# Side-chain recognition between a minibinder and a flavodoxin-like protein

The target is a flavodoxin-like domain-containing protein from Microbacteriaceae.

Target sequence: MKIVIVYESMFGNTRQIAEAIAEAEKDLALVSVVNVNEITPAVLANADAVIVGAPTHAHSLSRPETRAEAAKEASDPEQGLTLEPKASETGVREWLASKPDVPAYFAAFDTRADVPRVLSGAASAKIDRKLLKLGAKRLVDAESFLVKDNRLERDEQDRAAAWGLRVAQAAEKQLAHAR

Starting minibinder sequence: LSEAQREYLDRLERLAEEAVENDDDDDEDEKKGAKEFLKVFRKIKKNIEEKGDPESFKKKSKLLRSLLYN

Computed backbone of the complex, before any changes:
Amino acid sequence: MKIVIVYESMFGNTRQIAEAIAEAEKDLALVSVVNVNEITPAVLANADAVIVGAPTHAHSLSRPETRAEAAKEASDPEQGLTLEPKASETGVREWLASKPDVPAYFAAFDTRADVPRVLSGAASAKIDRKLLKLGAKRLVDAESFLVKDNRLERDEQDRAAAWGLRVAQAAEKQLAHAR
Amino acid sequence: LSEAQREYLDRLERLAEEAVENDDDDDEDEKKGAKEFLKVFRKIKKNIEEKGDPESFKKKSKLLRSLLYN
Repeated sequence: MKIVIVYESMFGNTRQIAEAIAEAEKDLALVSVVNVNEITPAVLANADAVIVGAPTHAHSLSRPETRAEAAKEASDPEQGLTLEPKASETGVREWLASKPDVPAYFAAFDTRADVPRVLSGAASAKIDRKLLKLGAKRLVDAESFLVKDNRLERDEQDRAAAWGLRVAQAAEKQLAHAR
Repeated sequence: LSEAQREYLDRLERLAEEAVENDDDDDEDEKKGAKEFLKVFRKIKKNIEEKGDPESFKKKSKLLRSLLYN
């Protein structure tokens, strides 16, 4: 079974979640972790399931303006931020708008501020609806992982591992039924 | 607040406003949530401006930033 994790990350938080998911799934699946700016149709076509993750920007998926501001913030050394490779390029919003040929099964996650969801929003809710519109089937409910002071909260990588295992088990079950 | 600090908060507010205005989601609960996000964002900004002290600016501007990008 092959799973591809497609992620967008500004400061590394969303990438760290993607990596924790991949590590938790490695005994059930061949897992690839791919930046959204590096994903290809060939990698998508070869996967049985896709996991898509993005940071929450202004209640939603990122836009060019918020990515540019994040990069400006990271250029100030006193902010203590390290900009991820390709963070200022395109994001998950633009990638999904291109209507890629995705695998039959998906799960979505996000990173968001450690406040009530109604205040921060959740980019994974947007991802989830967009992937349903592309014709993919949800494996598990979307999940959020919490950031405070530009870092993941203490238990979030462990929560990501547990969620990642649930995604892989659900994919294995669906593929067994498709036989 | 310094002129630079005020300009920074105004820039963050414009980003929040543009995001809500350009929302491409048809879901009514998401539309309500986006409007509530903007109301609370503006409340936090106003509180920073009214208090004007460096610690409030530092702490609460980091929250505003985390709401916009993380």

All structures and changes in binding described here are computed predictions, not measurements.

## Trial 1: R11N + F37V

Binder R11, in helix 1, forms a salt bridge with target E69 but lies near the like-charged K72. Binder F37, in helix 2, packs against target A58 and H59. In the model, the substitutions leave the binder about as sticky as before. N11 hydrogen-bonds to E69 and V37 reaches both old partners, so the smaller residues seem adequate. The starting design stays.

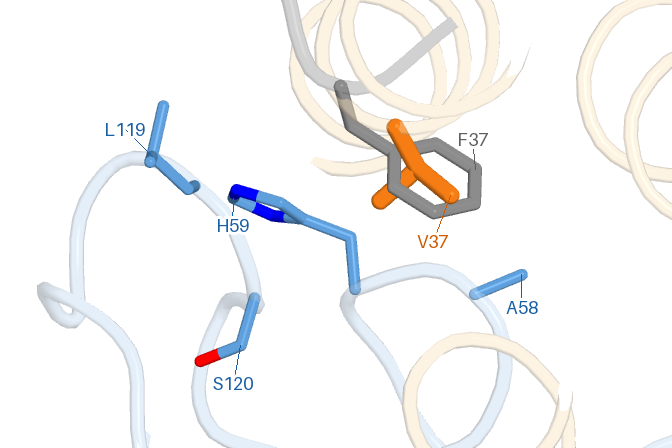
F37V beside target A58, H59, L119 and S120, with the old side chain gray, the new one orange and target residues blue. In every panel, a dashed line is a polar contact in that particular model; the text counts only contacts that most of the models share.

## Trial 2: R11E + D23E

Binder R11 pairs with target E69, and the binder's loop residue D23 with target K126. The substitutions probably do not alter predicted affinity much, and are not kept. E23 retains the salt bridge, while E11 puts a negative charge beside E69. Tolerance of this reversal suggests that the R11 bridge contributes little.

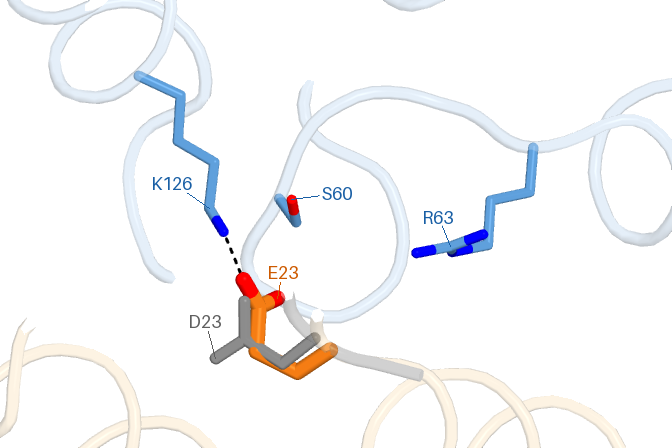
D23E with target S60, R63 and K126.

## Trial 3: L67Q + Y69E

Binder L67, in helix 3, touches target S120 and makes a backbone hydrogen bond with A58. In the binder's tail, Y69 packs against target F11, H57, E69, A70 and E73, hydrogen-bonding to the last. Predicted binding is essentially preserved, and neither substitution is kept. Q67 retains the backbone bond. The new glutamate holds most of the packing and bonds to the A70 backbone, perhaps offsetting repulsion from target E69 and E73.

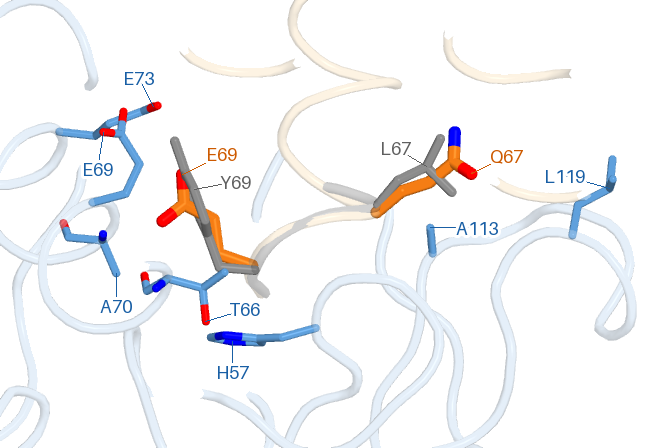
L67Q + Y69E with target H57, E69, A70, E73 and L119.

## Trial 4: Y8W + D24V

Binder Y8, in helix 1, hydrogen-bonds to target E73, while the binder's loop residue D24 bridges to target R93 and K130. The pair renders the modelled binder no more or less sticky, so the starting design stands. W8 bonds to E69 instead, and V24 has no stable partner. Binder D25 loses its salt bridges as D26 gains one to K126, suggesting that the loop's acids can partly cover for one another.

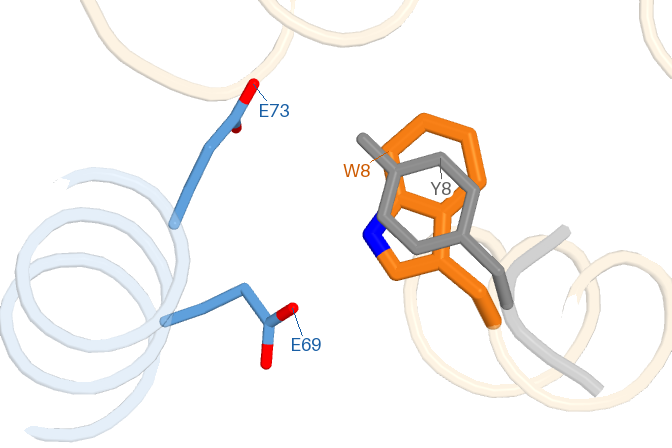
Y8W with target E69 and E73.

## Trial 5: D23E + Y69M

Binder D23 pairs with target K126, and binder Y69 lies against target F11, H57, E69, A70 and E73. Per the model, the pair probably boosts affinity, making this the best design so far. E23 keeps the salt bridge. M69 gives up E73 but retains the other partners, and binder N70 gains packing against target T111. Flexible methionine may let the tail settle better, although neither substitution is tested alone.

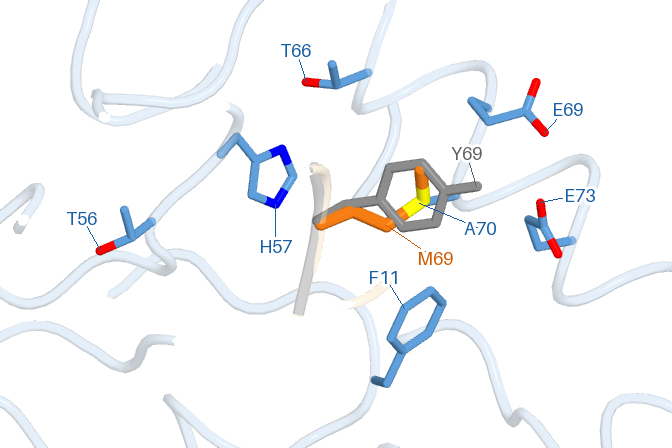
Y69M with target F11, H57, E69, A70 and E73.

## Trial 6: D24Y + G33Q

Binder D24 bridges to target R93, and binder G33, in helix 2, hydrogen-bonds through its backbone to target H59. Predicted binding holds about level, and the pair is set aside. Y24 finds no lasting contact, and Q33 only grazes H59 and V118. Binder E23 takes over R93, which may make up for the missing aspartate.

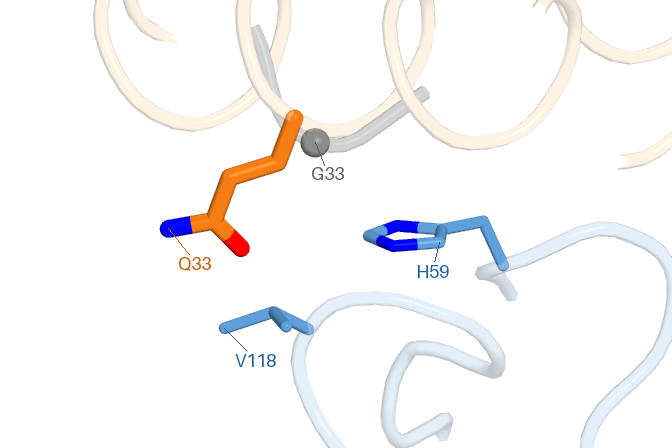
G33Q with target H59 and V118.

## Trial 7: E30R + A34Y

In the binder's helix 2, E30 lightly contacts target H59, A125, K126 and R129, and A34 just reaches H59. The model finds this variant about as sticky as the best design so far, which stays. R30 lies against the like-charged R129. Y34 packs on H59, but binder G33 loses its bond to that histidine, so gains and losses may cancel.

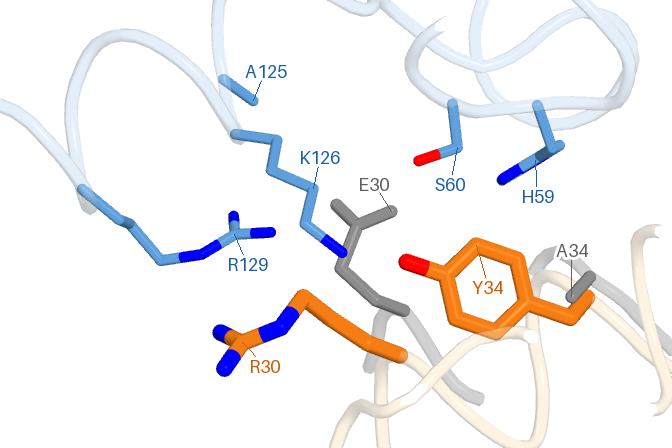
E30R + A34Y with target H59, A125, K126 and R129.

## Trial 8: L63I + L68R

In helix 3, binder L63 brushes target V115, while binder L68 packs against target A58 and bonds through its backbone to H57. The pair sharply lowers predicted affinity and is dropped. I63 has no persistent contact. R68 gains a salt bridge to target E73, but also takes over the backbone bond with A58 from binder L67, which loses S120 too. The likely cost is a displaced end of helix 3, though L63I may contribute.

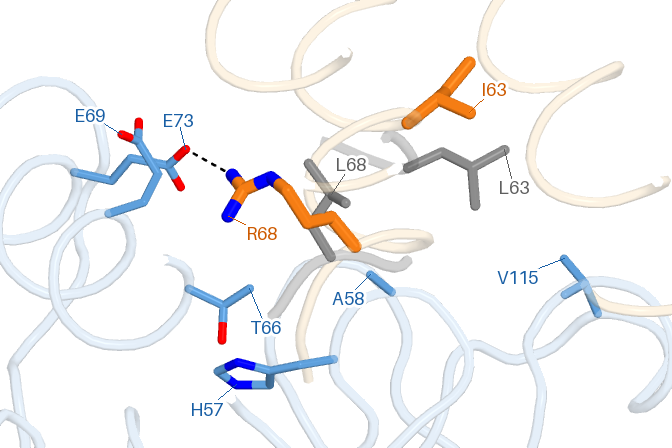
L63I + L68R with target H57, A58, E69, E73 and V115.

## Trial 9: R11K + F37W

Binder R11 touches target E69 and K72, and binder F37 rests on target A58 and H59. Computed binding is roughly preserved, and neither substitution is carried forward. K11 keeps the E69 salt bridge, and W37 adds a hydrogen bond to the L119 backbone, while binder Y8 and G33 lose theirs. Position 37 apparently accepts hydrophobic residues from valine to tryptophan.

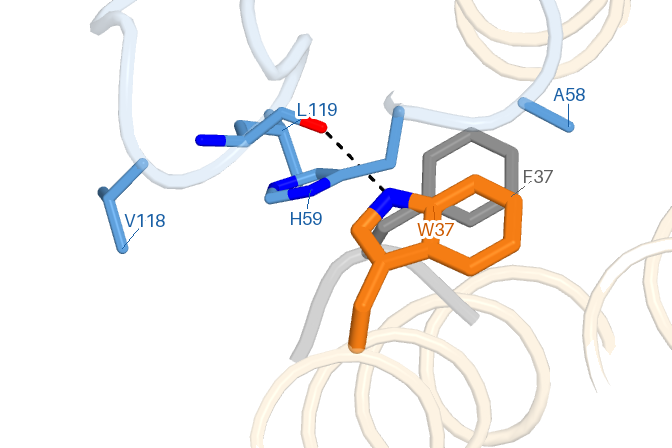
F37W with target A58, H59, V118 and L119.

## Trial 10: E23I + L68Y

Binder E23 pairs with target K126, and binder L68 contacts target H57 and A58. The modelled binder becomes far less sticky, and the pair is discarded. I23 makes no steady contact. Y68 packs against target A58, T66 and E69, yet, like R68, takes the A58 backbone bond from binder L67. The shared rearrangement suggests that long or bulky residues at 68 disturb the backbone pairing, although losing the K126 bridge could also matter.

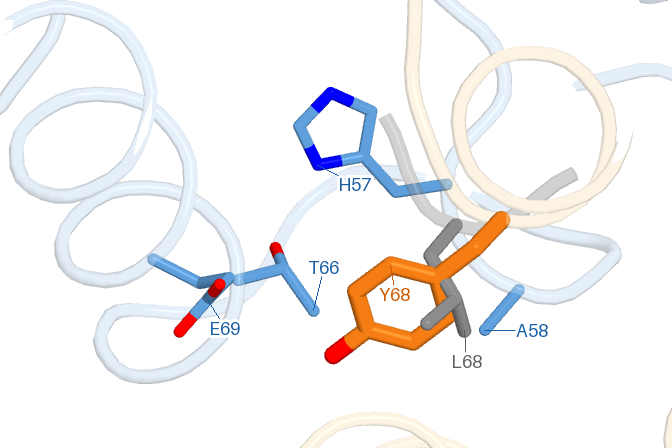
L68Y with target H57, A58, T66 and E69.

## Trial 11: N22K + R42Q

Binder N22, at the end of helix 1, skims target R63, while binder R42, in helix 2, has no regular partner. Predicted affinity probably changes little, and the pair is not kept. K22 contacts R63 and forms a salt bridge with target E65, while Q42 stays unengaged. The new charge pair may barely repay the cost of shedding water.

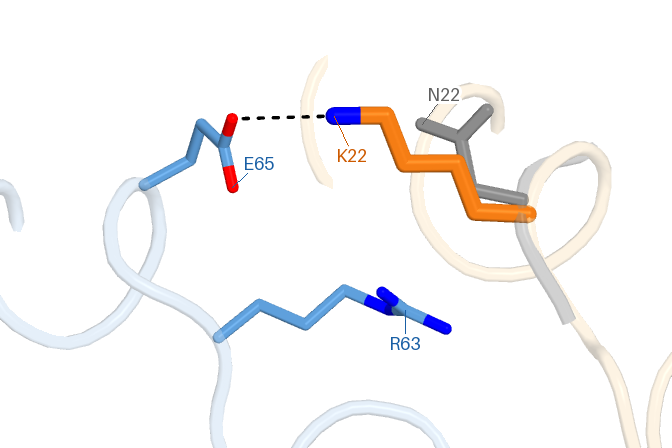
N22K with target R63 and E65.

## Trial 12: E23Y + E36I

Binder E23 bridges to target K126, and binder E36, in helix 2, makes no lasting contact. Predicted binding is improved, and this becomes the best design so far. Y23 packs against target H59 and hydrogen-bonds to its side chain and backbone, as well as to K126. I36 lightly touches target V118 and L119, and binder D24 and E30 gain salt bridges to R63 and R117. Tyrosine's combination of ring and hydroxyl plausibly helps, as may replacing an acid near hydrophobic residues, but their shares cannot be separated.

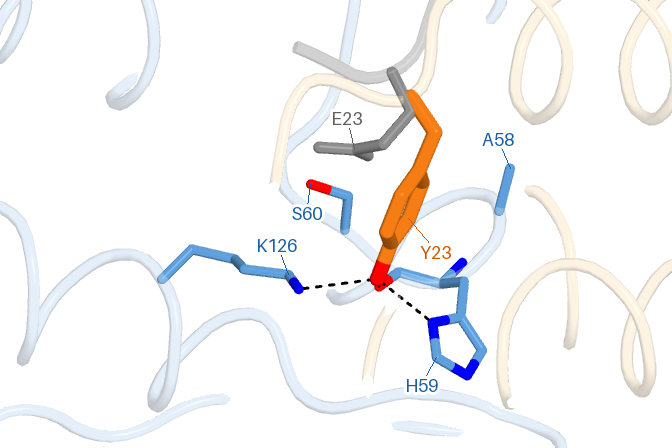
E23Y with target A58, H59, S60 and K126.

## Trial 13: E30P + L67F

Binder E30 now bridges to target R117 and K126, while binder L67 contacts target A58 and S120. The pair makes the modelled binder less sticky and is not adopted. P30 loses both bridges. F67 keeps the backbone bond and extends its packing to V115 and L119. Since the earlier design tolerates R30, charge may not be the whole explanation: proline could strain helix 2, or phenylalanine could crowd its site.

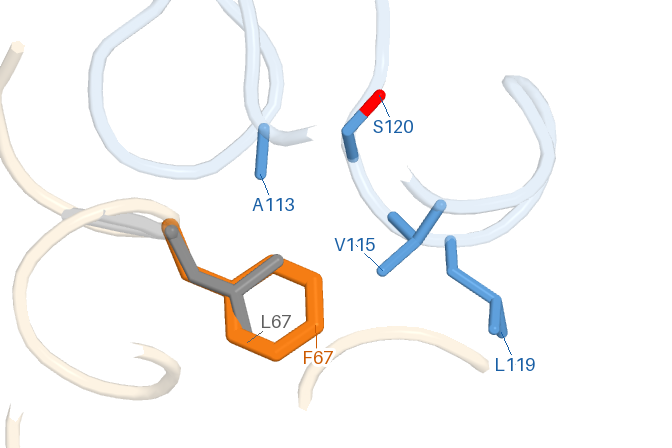
L67F with target A113, V115, L119 and S120.

## Trial 14: A34E + R65G

Binder A34 grazes target H59. Binder R65, in helix 3, forms a salt bridge with target E73, packs against L81 and hydrogen-bonds to Q79 and N150. Per the model, the pair probably lowers affinity, and it is left behind. G65 loses all these contacts, and glycine tends to destabilize helices. E34 packs against H59 while binder Y23 loses its hold there, so either substitution could account for the decline.

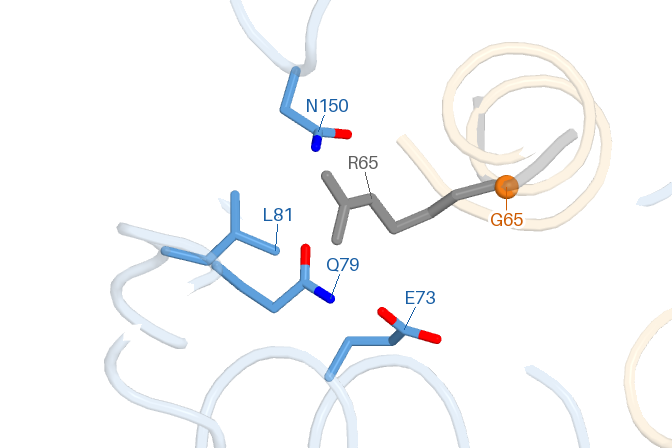
R65G with target E73, Q79, L81 and N150.

## Trial 15: L12K + M69Y

Binder L12, in helix 1, touches target E69, and binder M69 packs against target F11, H57, E69 and A70. Predicted binding is about the same, so neither substitution is kept. K12 bridges to target E69 and E73, and Y69 regains its bond to E73, while binder L68 and N70 lose some packing. Either K12 compensates for the return of tyrosine, or methionine's advantage here is small.

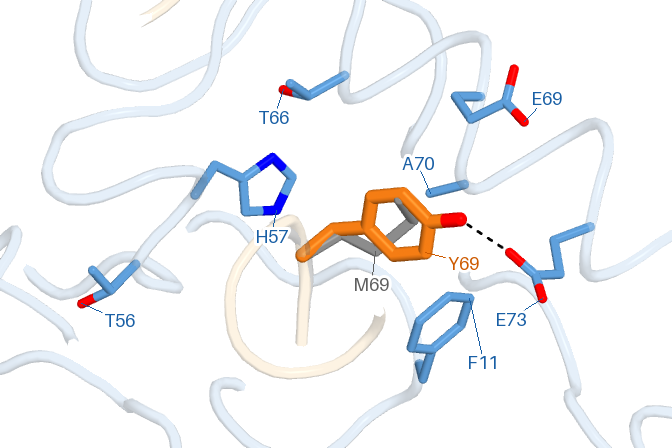
M69Y with target F11, H57, E69, A70 and E73.

## The resulting design

The best design overall comes from trial 12 and differs from the start by D23Y + E36I + Y69M. It is predicted to bind better than the starting design, with a confidently modelled interface.

Final sequence: LSEAQREYLDRLERLAEEAVENYDDDDEDEKKGAKIFLKVFRKIKKNIEEKGDPESFKKKSKLLRSLLMN

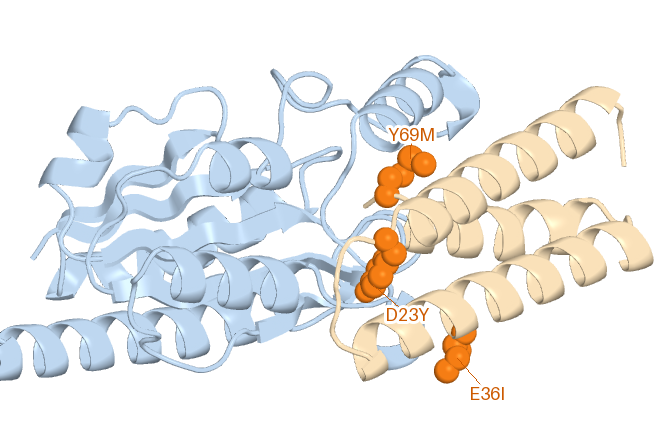
The whole final complex, with the target pale blue, the binder pale orange and side chains that differ from the start as orange spheres.

## What the target wants from a binder

The predictions favor a binder whose C-terminal end stays seated against the target's T56–H59 loop. That means leucine at binder position 68 and an intact backbone bond from position 67 to target A58. Position 69 needs to pack against target F11 and H57, which methionine, tyrosine and even glutamate manage. Binder N70, never varied, bonds to target N13, T56 and T111, and binder R65 appears worth keeping for its network around target E73.

Around target H59 and L119, the favored design combines tyrosine at binder position 23 with hydrophobic residues at 36, 37 and 40. Binder acids at 24, 25 and 30 complement the nearby arginines and lysine, though individual salt bridges seem replaceable, as does that of binder R11.

The predictions argue most strongly against arginine or tyrosine at position 68, and more tentatively against E30P + L67F and A34E + R65G. Because every trial changes two residues, these preferences remain inferences, but added side-chain contacts appear to be a poor trade for disturbed backbone pairing.